What improves a minibinder against a Methanoculleus polyprenyl synthetase family protein

The target is a polyprenyl synthetase family protein from Methanoculleus.

Target sequence: MWGIRPAVNRRIAETAGSDADIDPGVLPLLLKGKRMRAGLLLYIHAGLAPPAAAPTRQALDLACAVELAHAASLILDDMLDGDTARRGGAPPSHHLTRGGDGRAVLDAVGILSLPPYALAAPYGAGYVTMLASVQRKMARGVVWEMFGGPDLPPADLYDAVVARKTGCLFSLAAAWGGHGDGGEEDAIVAAFGEF

Starting binder, the first parent sequence: DDDDDDDDDIRIIAEAYAALSRVLDEGGDLEAFERAAEQAKENVSREFLDFFLEFLEENWGDDDDDELNRLLRILFRVFRR

Predicted complex (target, then binder):
């Protein structure tokens, strides 16, 4: 089995590290992490590929896009935690994007915009559309968690927030890992039900 | 047709994977992770369980995160029984 973490980290460094519009100070944040979301995408990709096949460039680029969307969400979460949680500890991402809430928002915007144009668009408008849908749902999940959501019993509200904040990005990873060279919608996409 | 069984196996494993990740990220529901692991053990072919365990070991087996290592040990124990 090929190692996915170094490959994903190299692709992130290539995409964001050479981009003149990405602040070098955020690169350590982007290279930090266990790559669990990229891992799901690449696990599914490997499970549906011929034995011993290396990941396609497309699968690696899409895995990188998922991780960058996740990294941007962490920058925004750190900013919001500082406002509402009275800093339940200063996580490393908060440290690296110091410069106040405005700086964190601008850094996150730069990172959120990179996957659609650099990593998804080369493979088709459908990938851009799915990424945009997930990013909007993730933002809405955070809004519900922090600023008020539907009037639901607590367990139902928790599930609704988790589905938007976290679940839809895993669903995107599964859908992209299961996406072959065309054909019918995969059972994997239907099982996650997030598009 | 017969390929539908492989898609179901991958789907069930992917749910266990997502549950593991949520525990790591948010301190999520450990009971949900354990249920997903048991469902994969009961419903997924040995071939796909072994592939999943190999994938996890290769990518995260040497990680120094204590909680990740604890969760992996639970998963290995459930699947190997």
């Amino acid at each position: 089995m090929w190692g996915i973490r170094p490959a994903v980290n190299r692709r992130i460094a290539e995409t964001a590290g050479s981009d003149a519009d990405i602040d070098p100070g955020v690169l350590p944040l982007l290279l930090k992490g266990k790559r669990m979301r990229a891992g799901l995408l690449l696990y599914i990709h490997a499970g549906l590929a011929p034995p011993a096949a290396a990941p396609t460039r497309q699968a690696l680029d899409l895995a990188c896009a998922v991780e960058l969307a996740h990294a941007a969400s962490l920058i925004l979460d750190d900013m919001l935690d500082g406002d509402t949680a009275r800093r339940g500890g200063a996580p490393p991402s908060h440290h690296l994007t110091r410069g106040g809430d405005g700086r964190a928002v601008l850094d996150a915007v730069g990172i959120l915009s990179l996957p659609p144009y650099a990593l998804a668009a080369p493979y088709g408008a459908g990938y851009v559309t799915m990424l945009a849908s997930v990013q909007r749902k993730m933002a809405r999940g955070v809004v519900w968690e922090m600023f008020g959501g539907p009037d639901l019993p607590p367990a139902d509200l928790y599930d609704a927030v988790v589905a938007r904040k976290t679940g839809c990005l895993f669903s995107l990873a599964a859908a992209w890992g299961g996406h072959g060279d065309g054909g019918e919608e995969d059972a994997i996409v239907a099982a996650f039900g997030e598009f | 047709d017969d390929d539908d069984d492989d898609d179901d196996d991958i789907r069930i494993i992917a749910e266990a994977y997502a549950a593991l990740s949520r525990v790591l990220d948010e301190g999520g529901d450990l009971e949900a992770f354990e249920r997903a692991a048991e469902q994969a053990k009961e419903n997924v072919s040995r071939e796909f369980l072994d592939f999943f365990l190999e994938f996890l070991e290769e990518n995260w087996g040497d990680d120094d995160d204590d909680e990740l290592n604890r969760l992996l040990r639970i998963l290995f124990r459930v699947f190997r029984r």

Every structure, contact and binding outcome described here was computed; none of it was measured in a laboratory.

If you have time, could you check whether A18→L + E26→H + E54→Q + D65→E is predicted to give the target a stronger partner than the parent sequence?

Result: No, a much weaker one is predicted, and the parent sequence stays as it is. In the parent, the binder's A18, on helix 1, lies against the target's F170, while E26 and E54 only graze T166 and M1. D65, in the loop after helix 3, has a salt bridge with the target's K34. With all four swaps in place, the model finds no placement on the target that can be trusted, so there are no new contacts to read. E65 keeps the negative charge, so lost charge at that position cannot be the explanation. The four swaps came together, and none can be singled out.

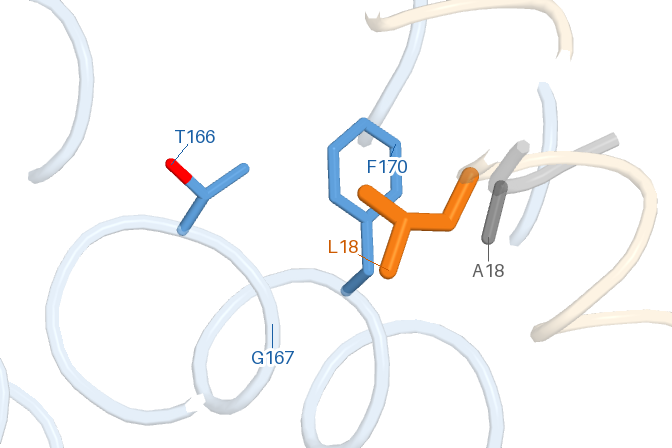
Close-up of A18→L, with the old side chain gray, the new one orange and the target's T166, G167 and F170 blue. Throughout, dashed lines are the polar contacts of just the one model drawn; the discussion ignores those that don't recur across predictions.

I would like to ask, if you don't mind, whether A18→F is predicted to be bad news for the binding of the binder.

Result: No, it is predicted to be good news, and F18 joins the parent sequence. The small A18 touches only the target's F170. F18 still packs there and also reaches T166 and G167. The likely reason is size: a large aromatic ring covers more of this greasy patch than a methyl group can. This swap was made alone, so the predicted gain belongs to it.

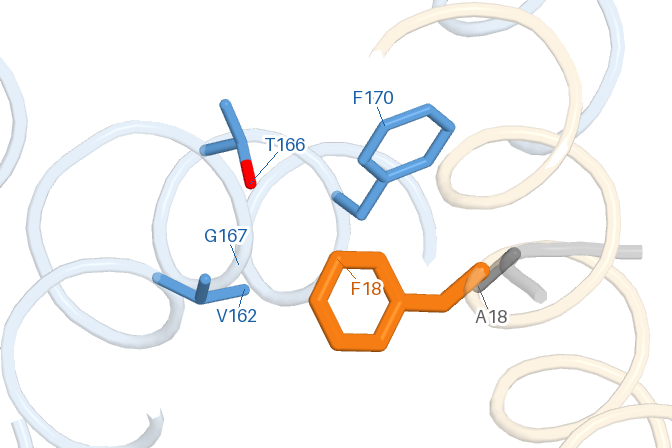
Close-up of A18→F, with the target's V162, T166, G167 and F170.

What is the verdict on E26→D, judged by predicted binding?

Result: Strongly detrimental, by prediction, so E26 is kept. This helix 1 residue lightly touches the target's Y158, V162 and T166, and D26 has no lasting contact with the target. Both side chains are acidic, so the charge is unchanged; the shorter reach of aspartate is the probable reason the touch disappears. Elsewhere, the binder's Y17 loses its hydrogen bond to the backbone of L40 and F51 no longer packs on M1, while N59 gains packing on I4. The predicted drop is larger than such a light contact would suggest, and the contacts do not fully explain it.

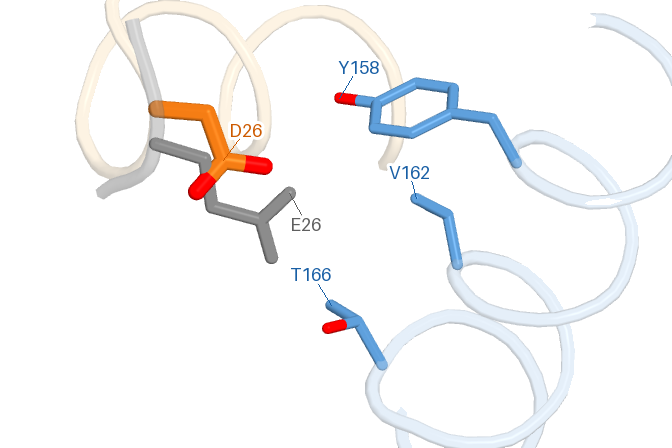
Close-up of E26→D, with the target's Y158, V162 and T166.

Evaluate the predicted effect of L20→E + S21→V + F51→K + D65→T on the affinity of the binder for the target.

Result: Predicted affinity falls sharply, and the parent sequence is unchanged. Before the swaps, the binder's F51, on helix 3, packs on the target's M1, Y43, A46 and G47. S21 rests on F170, L20 grazes M36, and D65 pairs with K34. Afterward, the model gives no reliable placement. One plausible contribution is charge: K51 brings a positive charge to a mostly greasy patch, and T65 removes the negative partner of K34. The design cannot show how much each of the four swaps matters.

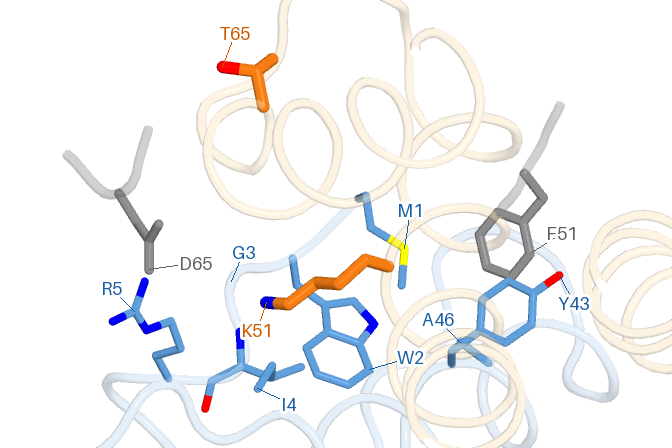
Close-up of F51→K and D65→T, with the variant laid onto the earlier design's pose and the target's M1, W2, G3, I4, R5, Y43 and A46 drawn.

Could you check whether D7→N is predicted to make the binder a stronger partner for the target than the parent sequence?

Result: No, an equivalent one is predicted, so D7 stays. At this position near the start of helix 1, D7 only brushes the target's A187, and N7 has no steady contact at all. The swap removes a negative charge, but with so little contact there, it probably has little to disturb. Small exchanges occur elsewhere: I10 gains F195, F55 gains L42 and W60 gains I4, while R11 loses A191 and A14 loses F192.

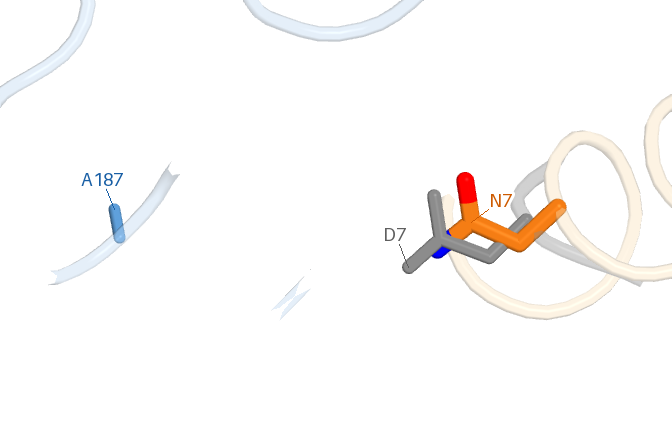
Close-up of D7→N, with the target's A187.

Is F52→M predicted to be bad news for the binding of the binder?

Result: Yes, it is predicted to be bad news, and F52 stays in the parent sequence. F52, on helix 3, packs on the target's Y43, and so does M52. What changes is the kind of contact: methionine is greasy but has no aromatic ring, which may make it a poorer match for the tyrosine. Around it, Y17 loses a hydrogen bond to the backbone of M36, R11 loses A191 and A14 loses F192. New contacts form too, including a hydrogen bond from D7 to H179, with I10 packing on A174 and R11 on F195, yet the predicted balance is still unfavorable.

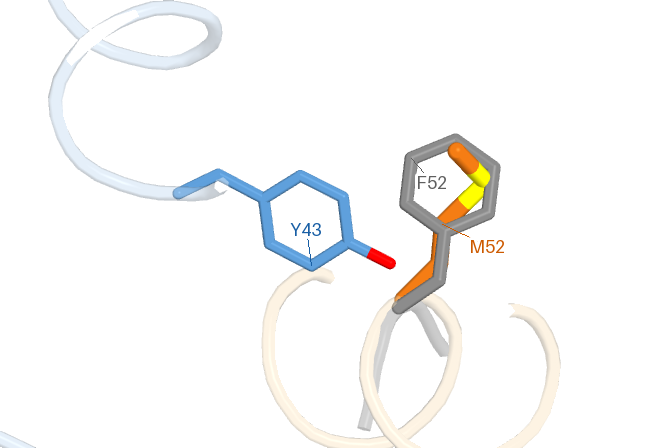
Close-up of F52→M, with the target's Y43.

What is the verdict on A14→T + F48→H + N59→Q, again by predicted binding?

Result: Beneficial, by prediction, and all three swaps enter the parent sequence. On helix 3, the side chain of N59 hydrogen-bonds to the backbone of the target's I4. The longer Q59 does the same and adds the backbone of W2, as well as packing on I4; the residue's own backbone keeps its hydrogen bond to R5. The other two positions lose contact. T14 still packs on L40 but not on F192, and H48 only skims Y43, where F48 had packed and made a backbone hydrogen bond. The extra reach of Q59 is the likeliest source of the gain, but the three swaps were never separated.

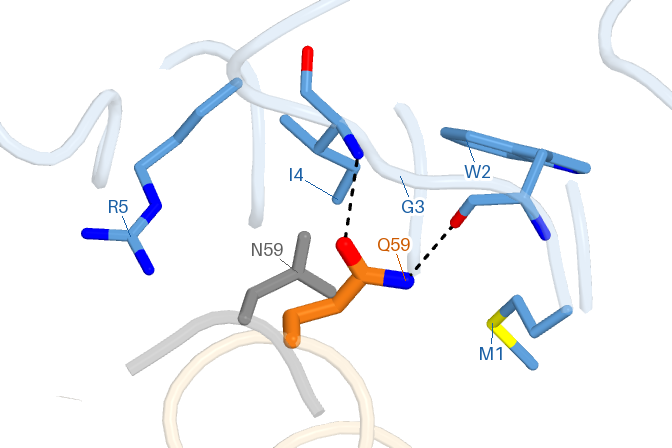
Close-up of N59→Q, with the target's M1, W2, G3, I4 and R5.

Evaluate the predicted effect of L24→A + D25→K + F55→N + D65→S on affinity for the target.

Result: Predicted affinity falls sharply, and none of the four swaps is kept. In the parent, L24 packs on the target's M36, D25 has a salt bridge with R37, and D65 has one with K34. F55 packs on M1, I4, G39, L42 and Y43. The variant has no dependable placement. K25 would set a positive charge near the positive R37, which is a reasonable suspect, but the other three swaps also remove greasy or charged partners, so the blame cannot be divided.

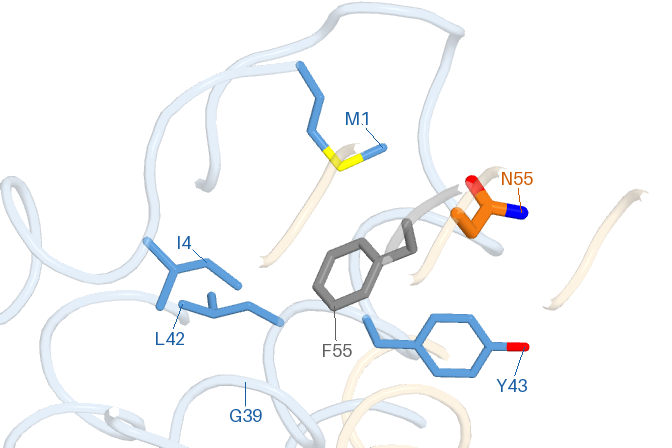
Close-up of F55→N, with the variant laid onto the earlier design's pose and the target's M1, I4, G39, L42 and Y43 drawn.

Would D25→E be predicted to give the target a stronger partner than the parent sequence?

Result: Yes, a stronger partner is predicted, and E25 joins the parent sequence. Both acids, on helix 1, form a salt bridge with the target's R37. Glutamate is one carbon longer, which may let it meet the arginine more comfortably, but the listed contacts are the same before and after and do not themselves explain the gain.

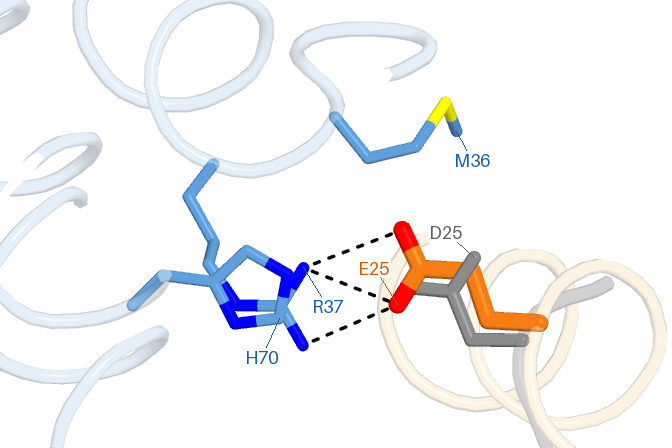
Close-up of D25→E, with the target's M36, R37 and H70.

Is F51→Y + F55→W + D63→S predicted to be bad news for the binder's hold on the target?

Result: Yes, it is predicted to be bad news, and the parent sequence stands. Y51 keeps its packing on the target's Y43, L48, A49 and P50 but loses M1 and A46. W55 keeps M1, I4 and Y43, trading G39 for L42. D63, in the loop after helix 3, has salt bridges with R5 and K34, and S63 touches nothing steadily. Neighboring D62 picks up a salt bridge with R5, but not with K34. Serine carries no charge, so the lost pairing is a likely contributor, though the three swaps cannot be told apart.

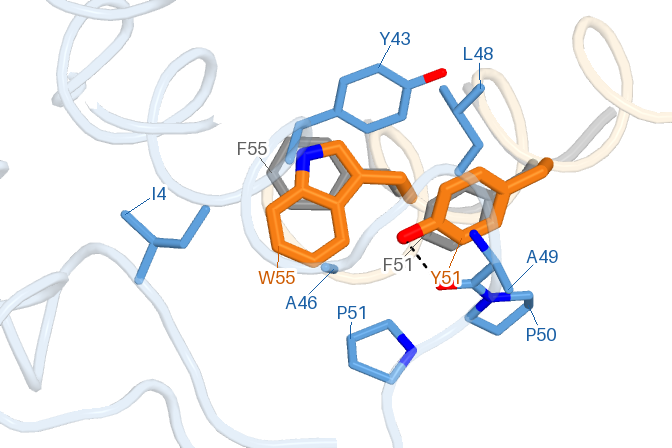
Close-up of F51→Y and F55→W, with the target's I4, Y43, A46, L48, A49, P50 and P51.

What is the verdict on D3→E + D6→F + I10→A + L24→Y, by predicted binding?

Result: Beneficial, by prediction, and all four swaps are carried forward. On helix 1, D6 barely meets the target's L48, whereas F6 packs on Y43, I44, G47 and L48. I10 had packed on I44 and L48; the smaller A10 only grazes I44 and I188. E3 lightly touches L48, and Y24 keeps K34 but gives up M36. S21 also loses M36, and W60 loses R5. Replacing a charged side chain with a greasy aromatic one at position 6 probably helps, since that is where the new packing appears, but no design tests it alone.

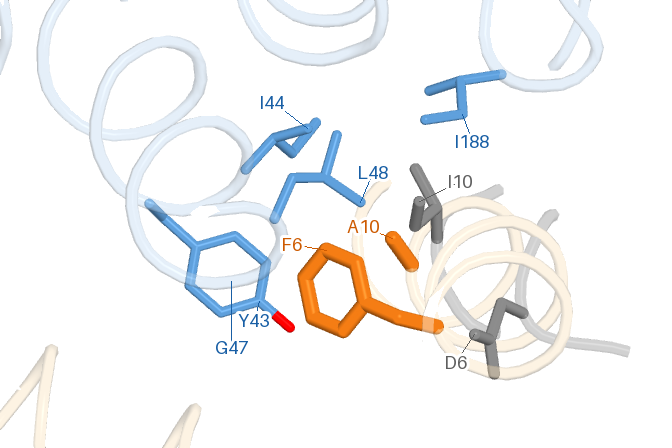
Close-up of D6→F and I10→A, with the target's Y43, I44, G47, L48 and I188.

Evaluate the predicted effect of T14→N on the binder's affinity for the target.

Result: No discernible effect on affinity is predicted, so T14 stays. T14 packs on the target's L40 and F192, and N14 keeps only F192. Both side chains are small and polar, which may be why the exchange costs so little.

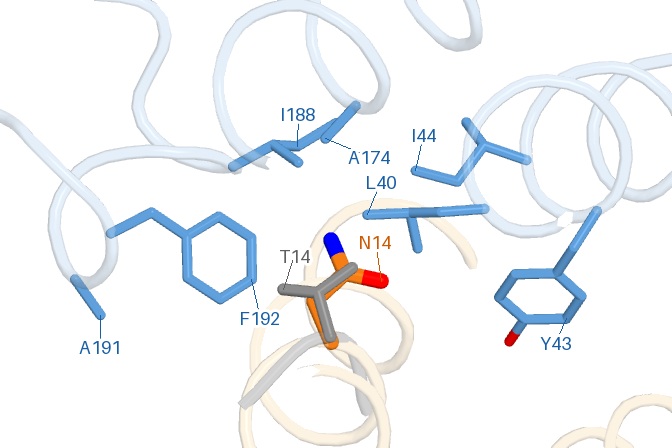
Close-up of T14→N, with the target's L40, Y43, I44, A174, I188, A191 and F192.

Could you check whether I13→L is predicted to beat the parent sequence as a partner for the target?

Result: No, an equivalent partner is predicted, and I13 is kept. I13, on helix 1, packs on the target's Y43, while L13 touches it only lightly. The two side chains are equally greasy and the same size, which fits the flat outcome. W60 also gains packing on G39.

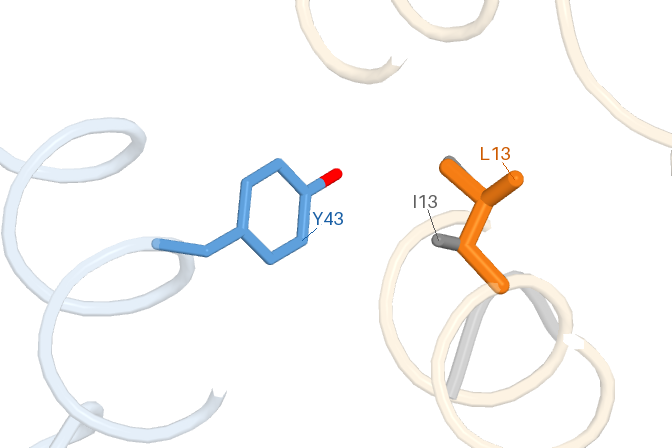
Close-up of I13→L, with the target's Y43.

Is Y24→L predicted to be bad news for binding?

Result: No, it is predicted to be neither good nor bad, and Y24 stays. Y24 packs on the target's K34; L24 packs on M36 instead. S21 regains M36 and W60 gains G39. One contact seems to stand in for another, so this position appears to accept either side chain.

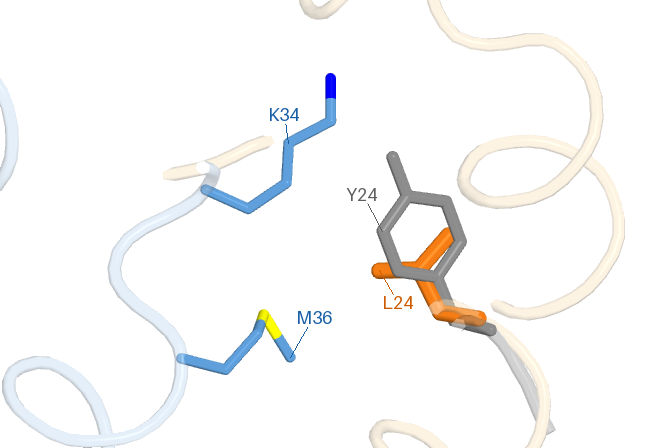
Close-up of Y24→L, with the target's K34 and M36.

What is the verdict on D65→A, by predicted binding?

Result: Strongly detrimental, by prediction, and D65 stays. D65 packs on the target's K34 and forms a salt bridge with it. A65 has no charge to offer and makes no steady contact. The whole binder shifts in the model: T14 and F18 both lose F192, and Y17 loses its hydrogen bond to the backbone of L40. Since this swap was made alone, the predicted loss belongs to it, and the missing charge is the likely cause.

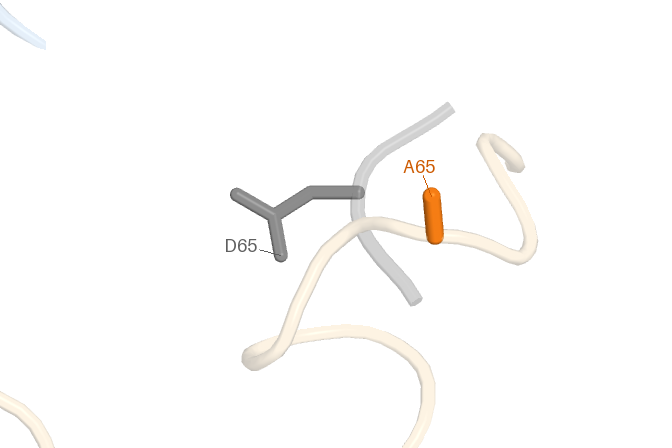
Close-up of D65→A, with the old binder laid onto the new pose and no target residue close enough to be drawn.

The best design overall is therefore the parent sequence formed when D3→E + D6→F + I10→A + L24→Y were accepted. It also carries A18→F, A14→T, F48→H, N59→Q and D25→E, and it is predicted to bind far better than the starting binder.

Final binder sequence: DDEDDFDDDARIITEAYFALSRVYEEGGDLEAFERAAEQAKENVSREHLDFFLEFLEEQWGDDDDDELNRLLRILFRVFRR

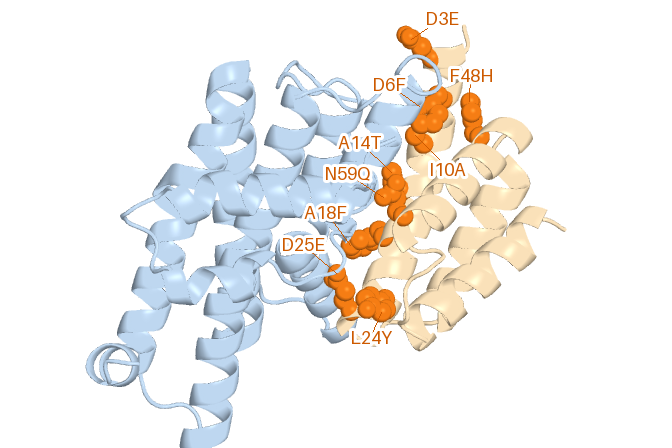
The whole final complex, with the target pale blue, the binder pale orange and the side chains that differ from the start shown as orange spheres.

What does this target want from a binder? The predictions favor aromatic side chains over its greasy surface. F18 covers the target's T166, G167 and F170, and its benefit was seen in isolation. F52 faces Y43, where methionine did worse. F51 and F55 pack around Y43 as well, and designs that changed them fared worse, but always with other swaps alongside. F6 adds packing on Y43, I44, G47 and L48, again as part of a group.

The target's positive residues call for acids. D65 opposite K34 has the clearest support: alanine alone was predicted to be very costly, and the groups containing glutamate, threonine or serine there also failed. At position 25, facing R37, the predictions favor glutamate over aspartate, and the group with lysine did badly. D63, which pairs with R5 and K34, looks worth keeping, though its loss was tested only in company. E26 should stay glutamate, since even aspartate was predicted to be much worse.

At position 59, a long polar side chain such as glutamine can reach the backbone of W2 and I4, though its share of the gain is unproven. Positions 7, 13, 14 and 24 look more forgiving: N7, L13, N14 and L24 each left predicted binding about level. The predictions advise against removing the acid at 65, shortening the one at 26, or giving up the aromatic ring at 52. They also urge caution about placing lysine at 25 or 51.